A lysine in a loop of large ribosomal subunit protein uL24 stands out at this site, modelled between acidic residues from both chains of an antibody Fv. The structures and binding effects described here all come from prediction, not measurement.

Target: MQIRKGDTVVVISGKDKGKVGTVLRAIPKANKVVVEGVNVQTKHAKATRTSASEIKHIEGPIDASNVMFYEKDSKQGVRLGTKIENGKKVRYSKKTNAVVD

Starting antibody: VH: QVQLVQSGAEVKKPGASVKVSCKASGYDIDEHMMNWMRQAPGQGLEWMGFIFPAIDETTYADKFQGRVTFTLDTSISTAYMELSRLRSDDTAVYYCARGNVDRGQALDYWGQGTLVTVSS VL: DVVMTQSPLSLPVTLGQPASISCRSSQSLLDSSGNNYLHWYLQKPGQSPQLLIYLGSNRYSGVPDRFSGSGSGTDFTLKISRVEAEDVGVYYCMQSLNDLRTFGQGTKLEIK

This is the structural model for those sequences.
Amino acid sequence: MQIRKGDTVVVISGKDKGKVGTVLRAIPKANKVVVEGVNVQTKHAKATRTSASEIKHIEGPIDASNVMFYEKDSKQGVRLGTKIENGKKVRYSKKTNAVVD
Amino acid sequence: QVQLVQSGAEVKKPGASVKVSCKASGYDIDEHMMNWMRQAPGQGLEWMGFIFPAIDETTYADKFQGRVTFTLDTSISTAYMELSRLRSDDTAVYYCARGNVDRGQALDYWGQGTLVTVSS
Amino acid sequence: DVVMTQSPLSLPVTLGQPASISCRSSQSLLDSSGNNYLHWYLQKPGQSPQLLIYLGSNRYSGVPDRFSGSGSGTDFTLKISRVEAEDVGVYYCMQSLNDLRTFGQGTKLEIK
């Protein structure tokens, strides 16, 4: 999975298509990501002795195949490649050839 | 604020093409989908498709596939709709409208409309 | 394609009285996040359409509170609590659940 926590991504399919957000969490074993403002789910938190019941809005995971890395400068989703640069494995934009790491 | 300003009315012969422009201001045209609709005289709204440059996507309604092309020039914040092989039943008012990604693709801003008349 | 069916297609209303417009979709517009991908527009005579209600029940900015949207899944309703002269026009529902948008046929509201 090429998408990492902290990346900016754009959703490319589904009901949230076109939303841009930061990856809050990556779940590599499930090939899923949690993205800020995407797949927001309404949860009812039960009342406790010290707090009332409440409605929470929490991002659920989405399949990593439903997002692309978002280049902020060009305002476009891009495909990523990997290459060796200065002895290190880095990710790069296949559209601009710029290293994104 | 957000504004969509369309090109002026056009009169075309059957078989010709028409290219309608839609100039956006007040937001970055790359951030939202640009939708195109038409409305024949006395009829309802008909969705033609959208262009979304952020993911290099253009989607056309089946009825218009093969006759319509959407393009966008981000340097002048202008979207274009070109409809080819015009017929008399293509006479309509054509609208651009912004699909708001944060409002479930609701069409929150509309152009003023462009009348295209196709007559022999 | 998702088919959107409005009723009635013609709605004469007495000024100051309530009005109700129905929109039914051929498939559910409710997603897993609890949102209904159904929107309502008004086209006043000689004007472009304008957004009234988005995502089933949210009033768009500047829309009077006499307009309300309700319903879920396949059945939706736009209500006007007290019709005013400026409410005359054609009302459309539209779905945006997938990439293919579809409009209802329109409901023409007139003052009788």

Numbering runs sequentially along each chain, without an antibody numbering scheme. Each trial mutates the working design, the best so far.

Q: Light-chain D31 rests against target K15. How does D to Q at position 31 affect affinity?

A: Predicted affinity decreases. No reliable binding pose emerges, but losing a negative charge beside the lysine may be the cost.

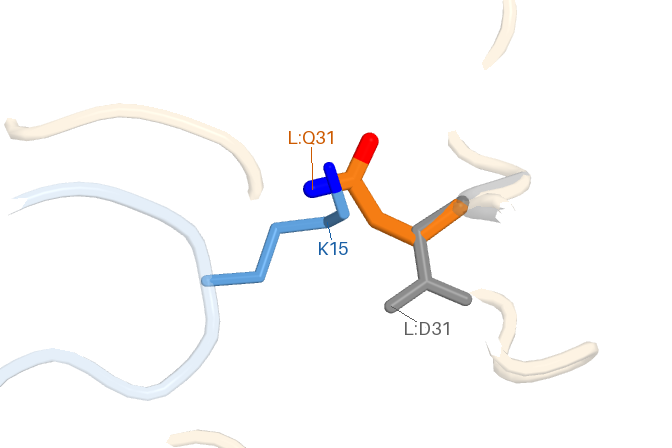
Light-chain D to Q at position 31, overlaid on the earlier pose near target K15, with the old side chain gray, the new orange and the target blue. Only one of the repeated predictions is pictured each time, with dashes for its possible hydrogen bonds; the text counts only contacts that most of the models share.

Q: Light-chain D99 forms a salt bridge with target K17. Should D to Q at position 99 keep, gain or lose binding?

A: It is expected to lose binding. The pose is uncertain, and a neutral amide probably cannot replace the charge pair.

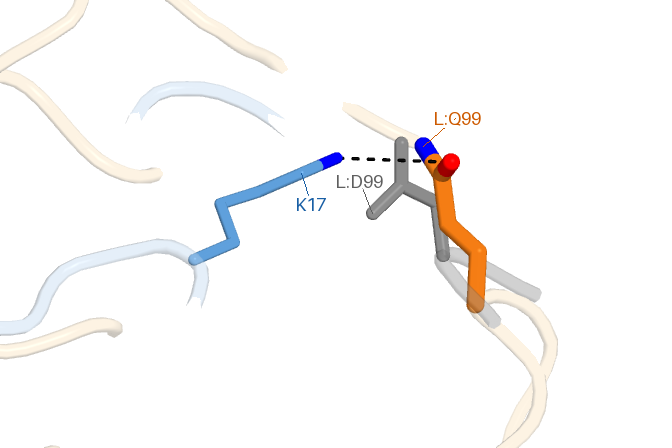
Light-chain D to Q at position 99, with target K17.

Q: Heavy-chain M33 touches target K17, heavy-chain A54 hydrogen-bonds to target G77, and light-chain Y37 meets target K15. Do M to I at position 33, A to K at 54 and Y to R at 37 together strengthen binding?

A: No, predicted binding weakens, with no dependable pose. Added positive charge may suit this lysine-rich site poorly, though no single mutation can be blamed.

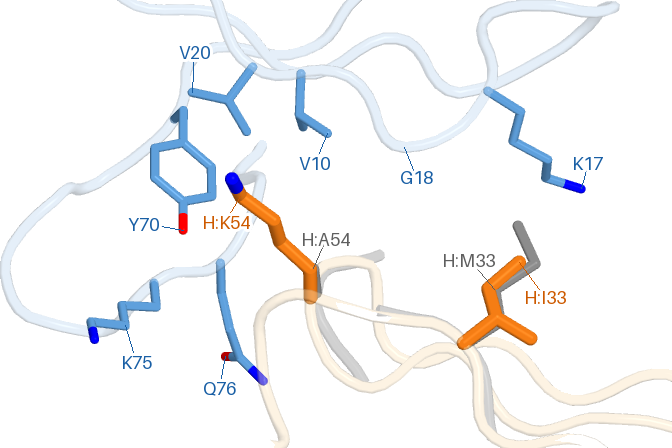
Heavy-chain M to I at position 33 and A to K at 54, overlaid near target V10, K17 and Y70.

Q: Heavy-chain D28 forms a salt bridge with target K75, light-chain D31 touches target K15, and light-chain S33 grazes target V40 and T42. What do D to E at position 28, D to Q at 31 and S to D at 33 do to affinity?

A: Predicted affinity increases, and all three enter the working design. E28 only brushes target K75, while Q31 and D33 both lie against target K15. Since Q31 alone fared worse, D33 may restore the missing charge, but its contribution is not isolated.

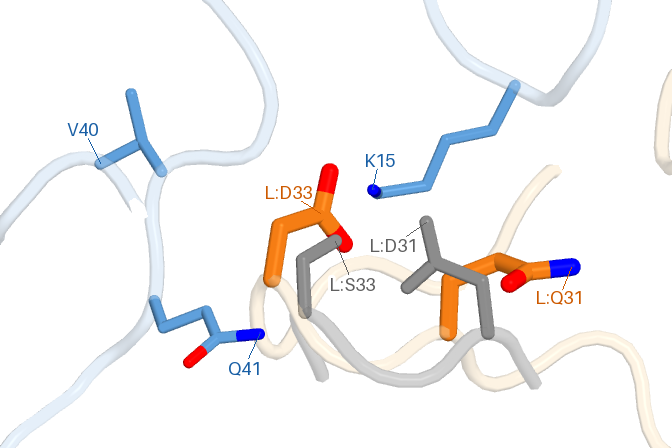
Light-chain D to Q at position 31 and S to D at 33, with target K15, V40 and Q41.

Q: Heavy-chain I55 contacts target I12 and M68, heavy-chain V101 target G18 and K19, and light-chain Y37 target K15. Is binding kept, gained or lost with I to E at position 55, V to D at 101 and Y to W at 37?

A: A large loss is predicted, and the pose is unresolved. Placing acids at nonpolar contacts is probably costly, though the larger ring could also be responsible.

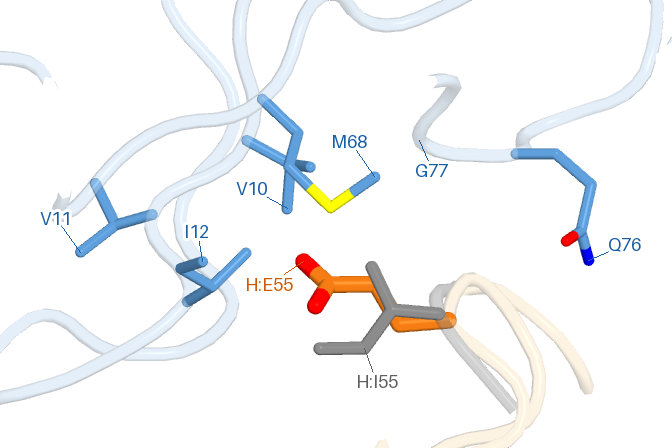
Heavy-chain I to E at position 55, overlaid near target V10, I12 and M68.

Q: Heavy-chain A54 bonds backbone to backbone with target G77. Does A to L at position 54 bring stronger binding?

A: No, modelled binding weakens. Leucine keeps the hydrogen bond and reaches target V10 and Y70, while heavy-chain D30 loses contact with target K75. The extra bulk may displace neighbouring residues.

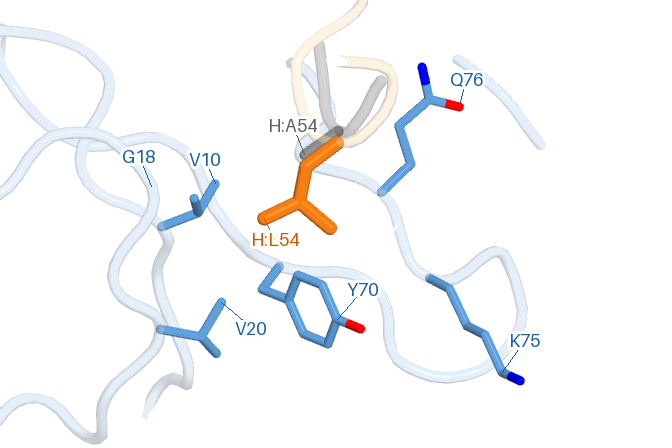
Heavy-chain A to L at position 54, with target V10, Y70 and K75.

Q: Light-chain S32 skims target K15, N39 and Q41, while light-chain D33 and Y37 sit against that lysine. How does affinity respond to S to R at position 32, D to F at 33 and Y to R at 37?

A: Predicted affinity falls sharply, leaving no trustworthy pose. Removing an acid while adding two arginines plausibly repels target K15.

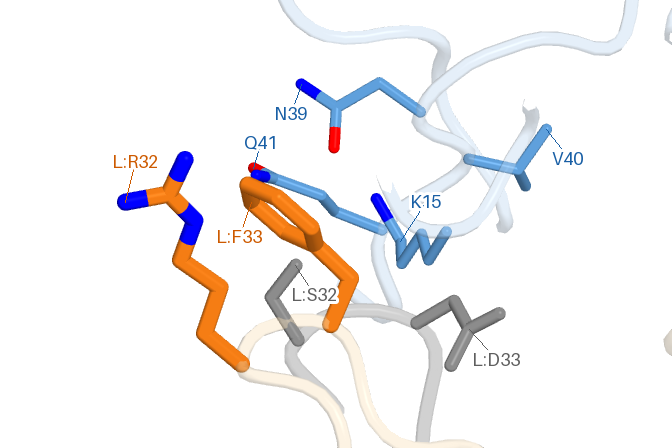
Light-chain S to R at position 32 and D to F at 33, overlaid near target K15, N39 and Q41.

Q: Heavy-chain R103 makes no consistent target contact. Should R to H at position 103 keep, gain or lose binding?

A: It is expected to gain binding, and H103 is carried forward. Histidine makes no lasting contact either, and light-chain D33 now lies near the similarly charged target D16. These contacts do not explain the gain.

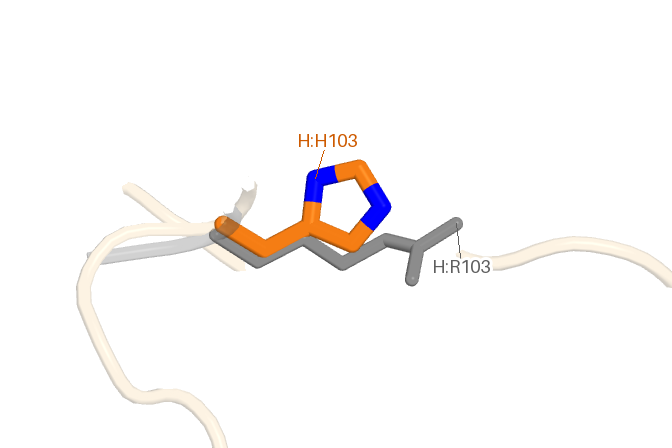
Heavy-chain R to H at position 103, with no target residue close enough to draw.

Q: Light-chain D33 touches target K15 and sits near target D16. Does D to N at position 33 strengthen binding?

A: No, predicted binding is far weaker, with no settled pose. Asparagine is similar in size, suggesting that attraction to target K15 outweighs repulsion from target D16.

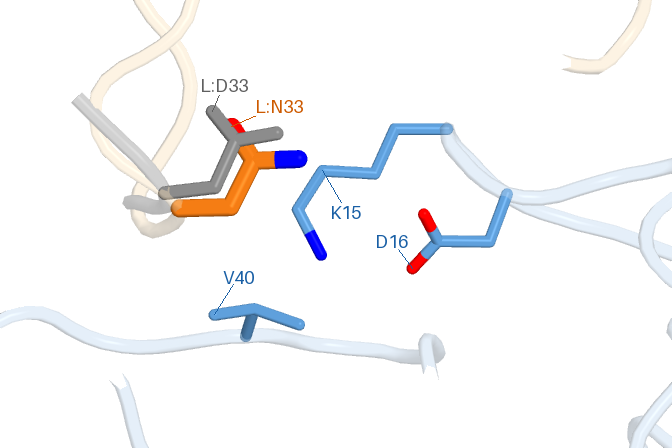
Light-chain D to N at position 33, overlaid near target K15 and D16.

Q: Light-chain Y37 leans on target K15. What does Y to W at position 37 alone do to affinity?

A: Computed affinity drops greatly. The antibody cannot be placed reliably, perhaps because the double ring is too large here.

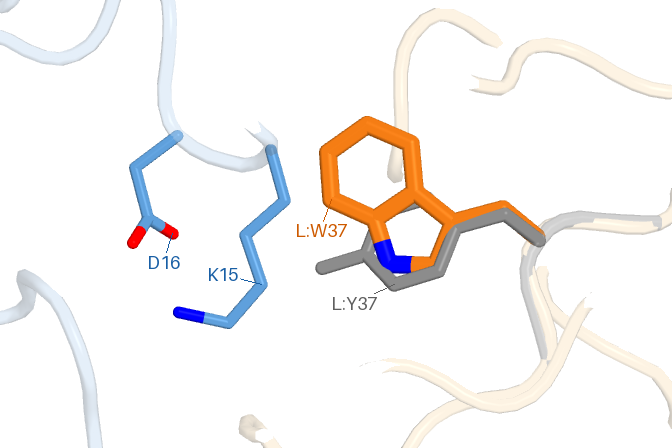
Light-chain Y to W at position 37, overlaid near target K15 and D16.

Q: The backbone of heavy-chain P53 hydrogen-bonds to target Q76. Is P to S at position 53 likely to keep, gain or lose binding?

A: A loss is predicted. The bond survives and heavy-chain I55 reaches target V10, but heavy-chain E31 and F52 lose their packing against target K75 and K17, respectively. Proline's rigidity may hold the loop in shape.

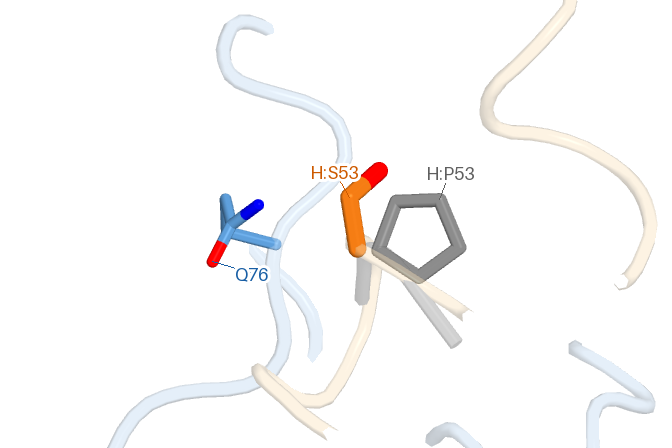
Heavy-chain P to S at position 53, with target Q76.

Q: Light-chain Y37 lies against target K15. Does Y to F at position 37 bring stronger binding?

A: No, predicted binding roughly matches the working design, which keeps tyrosine. Phenylalanine preserves the contact, and light-chain D33 gains a salt bridge with target K15. Ring size seems to matter more than the hydroxyl.

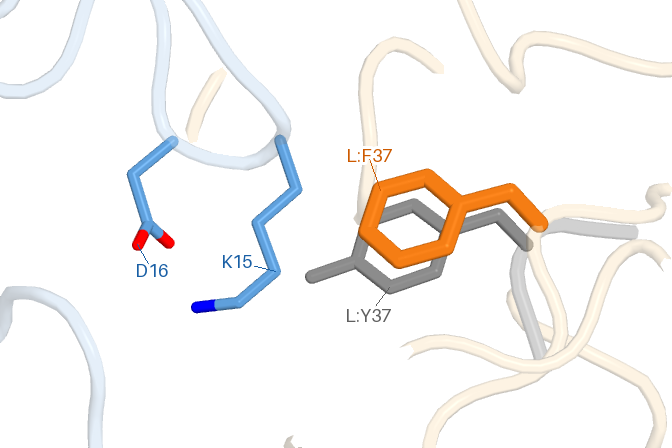
Light-chain Y to F at position 37, with target K15 and D16.

Q: Heavy-chain P53 meets target Q76 through its backbone. How does P to L at position 53 affect affinity?

A: Predicted affinity decreases steeply, without a credible pose. Like serine, leucine frees the backbone, and its bulk may add a further penalty.

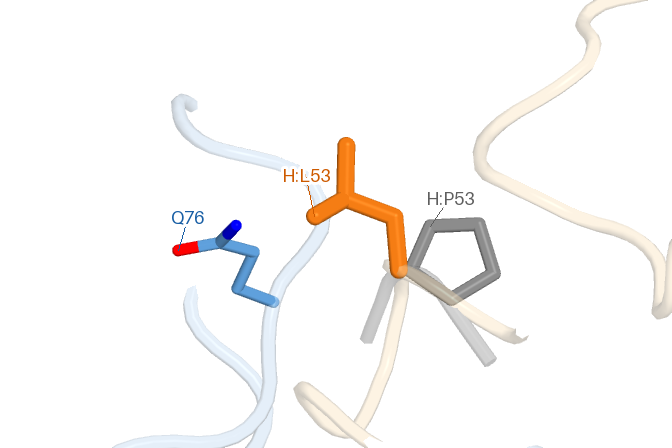
Heavy-chain P to L at position 53, overlaid near target Q76.

Q: Heavy-chain D30 rests on target K75. Should D to T at position 30 keep, gain or lose binding?

A: A large gain is expected, and T30 joins the working design. Threonine only grazes target K75, and heavy-chain E31 loses its packing and salt bridge there. Heavy-chain F52 gains contact with target V10, and light-chain D33 is no longer close to target D16. Better nonpolar packing and less repulsion may outweigh the lost bridge.

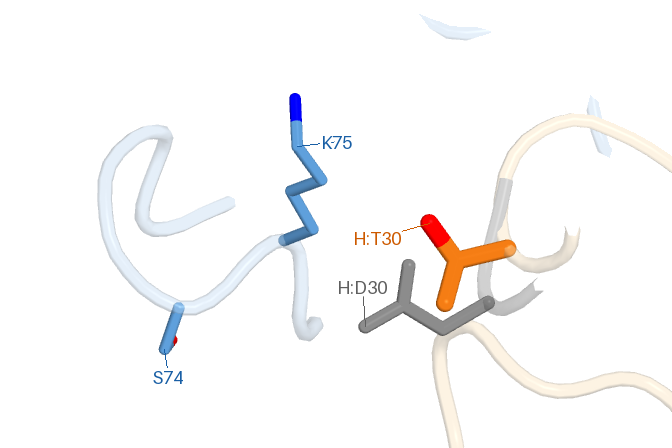
Heavy-chain D to T at position 30, with target S74 and K75.

Q: Heavy-chain Q105 hydrogen-bonds to the backbone of target K17. Does Q to N at position 105 strengthen binding?

A: No, modelled binding weakens. Asparagine scarcely reaches that lysine and is probably too short to make the bond.

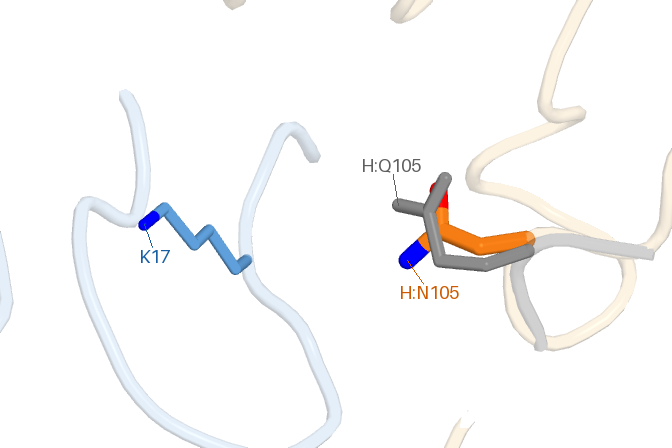
Heavy-chain Q to N at position 105, with target K17.

The best design overall carries heavy-chain E28, T30 and H103 with light-chain Q31 and D33. It is predicted to bind far better than the start, with moderate confidence in its modelled interface.

Final antibody: VH: QVQLVQSGAEVKKPGASVKVSCKASGYEITEHMMNWMRQAPGQGLEWMGFIFPAIDETTYADKFQGRVTFTLDTSISTAYMELSRLRSDDTAVYYCARGNVDHGQALDYWGQGTLVTVSS VL: DVVMTQSPLSLPVTLGQPASISCRSSQSLLQSDGNNYLHWYLQKPGQSPQLLIYLGSNRYSGVPDRFSGSGSGTDFTLKISRVEAEDVGVYYCMQSLNDLRTFGQGTKLEIK

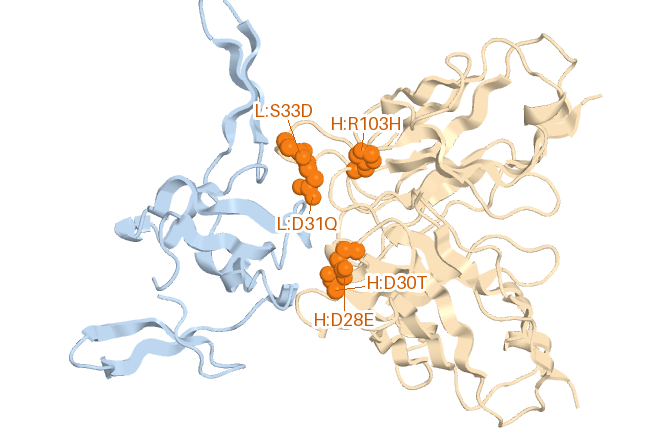
The final complex, with the target pale blue, the antibody pale orange and side chains that differ from the start as orange spheres.

The predictions favor acids around the target's loop lysines: heavy-chain E57 and light-chain D99 for K17, light-chain D33 for K15, and heavy-chain D56 for K95, although E57 and D56 are untested. Target K15 also suits a single aromatic ring at light-chain 37, and the backbone of target K17 suits glutamine's reach at heavy-chain 105.

Nonpolar heavy-chain M33, F52, I55 and V101 cover the target patch around V10, I12, K17, G18 and M68. Elsewhere in the heavy chain, the predictions prefer proline at 53, a small alanine at 54, threonine over aspartate at 30 and histidine over arginine at 103. They disfavor extra bulk at heavy-chain 53 and 54 or light-chain 37, and a net loss of acids beside target K15 or K17. Less certainly, since the evidence comes from combined mutations, they also disfavor added positive charge and acids on the nonpolar patch.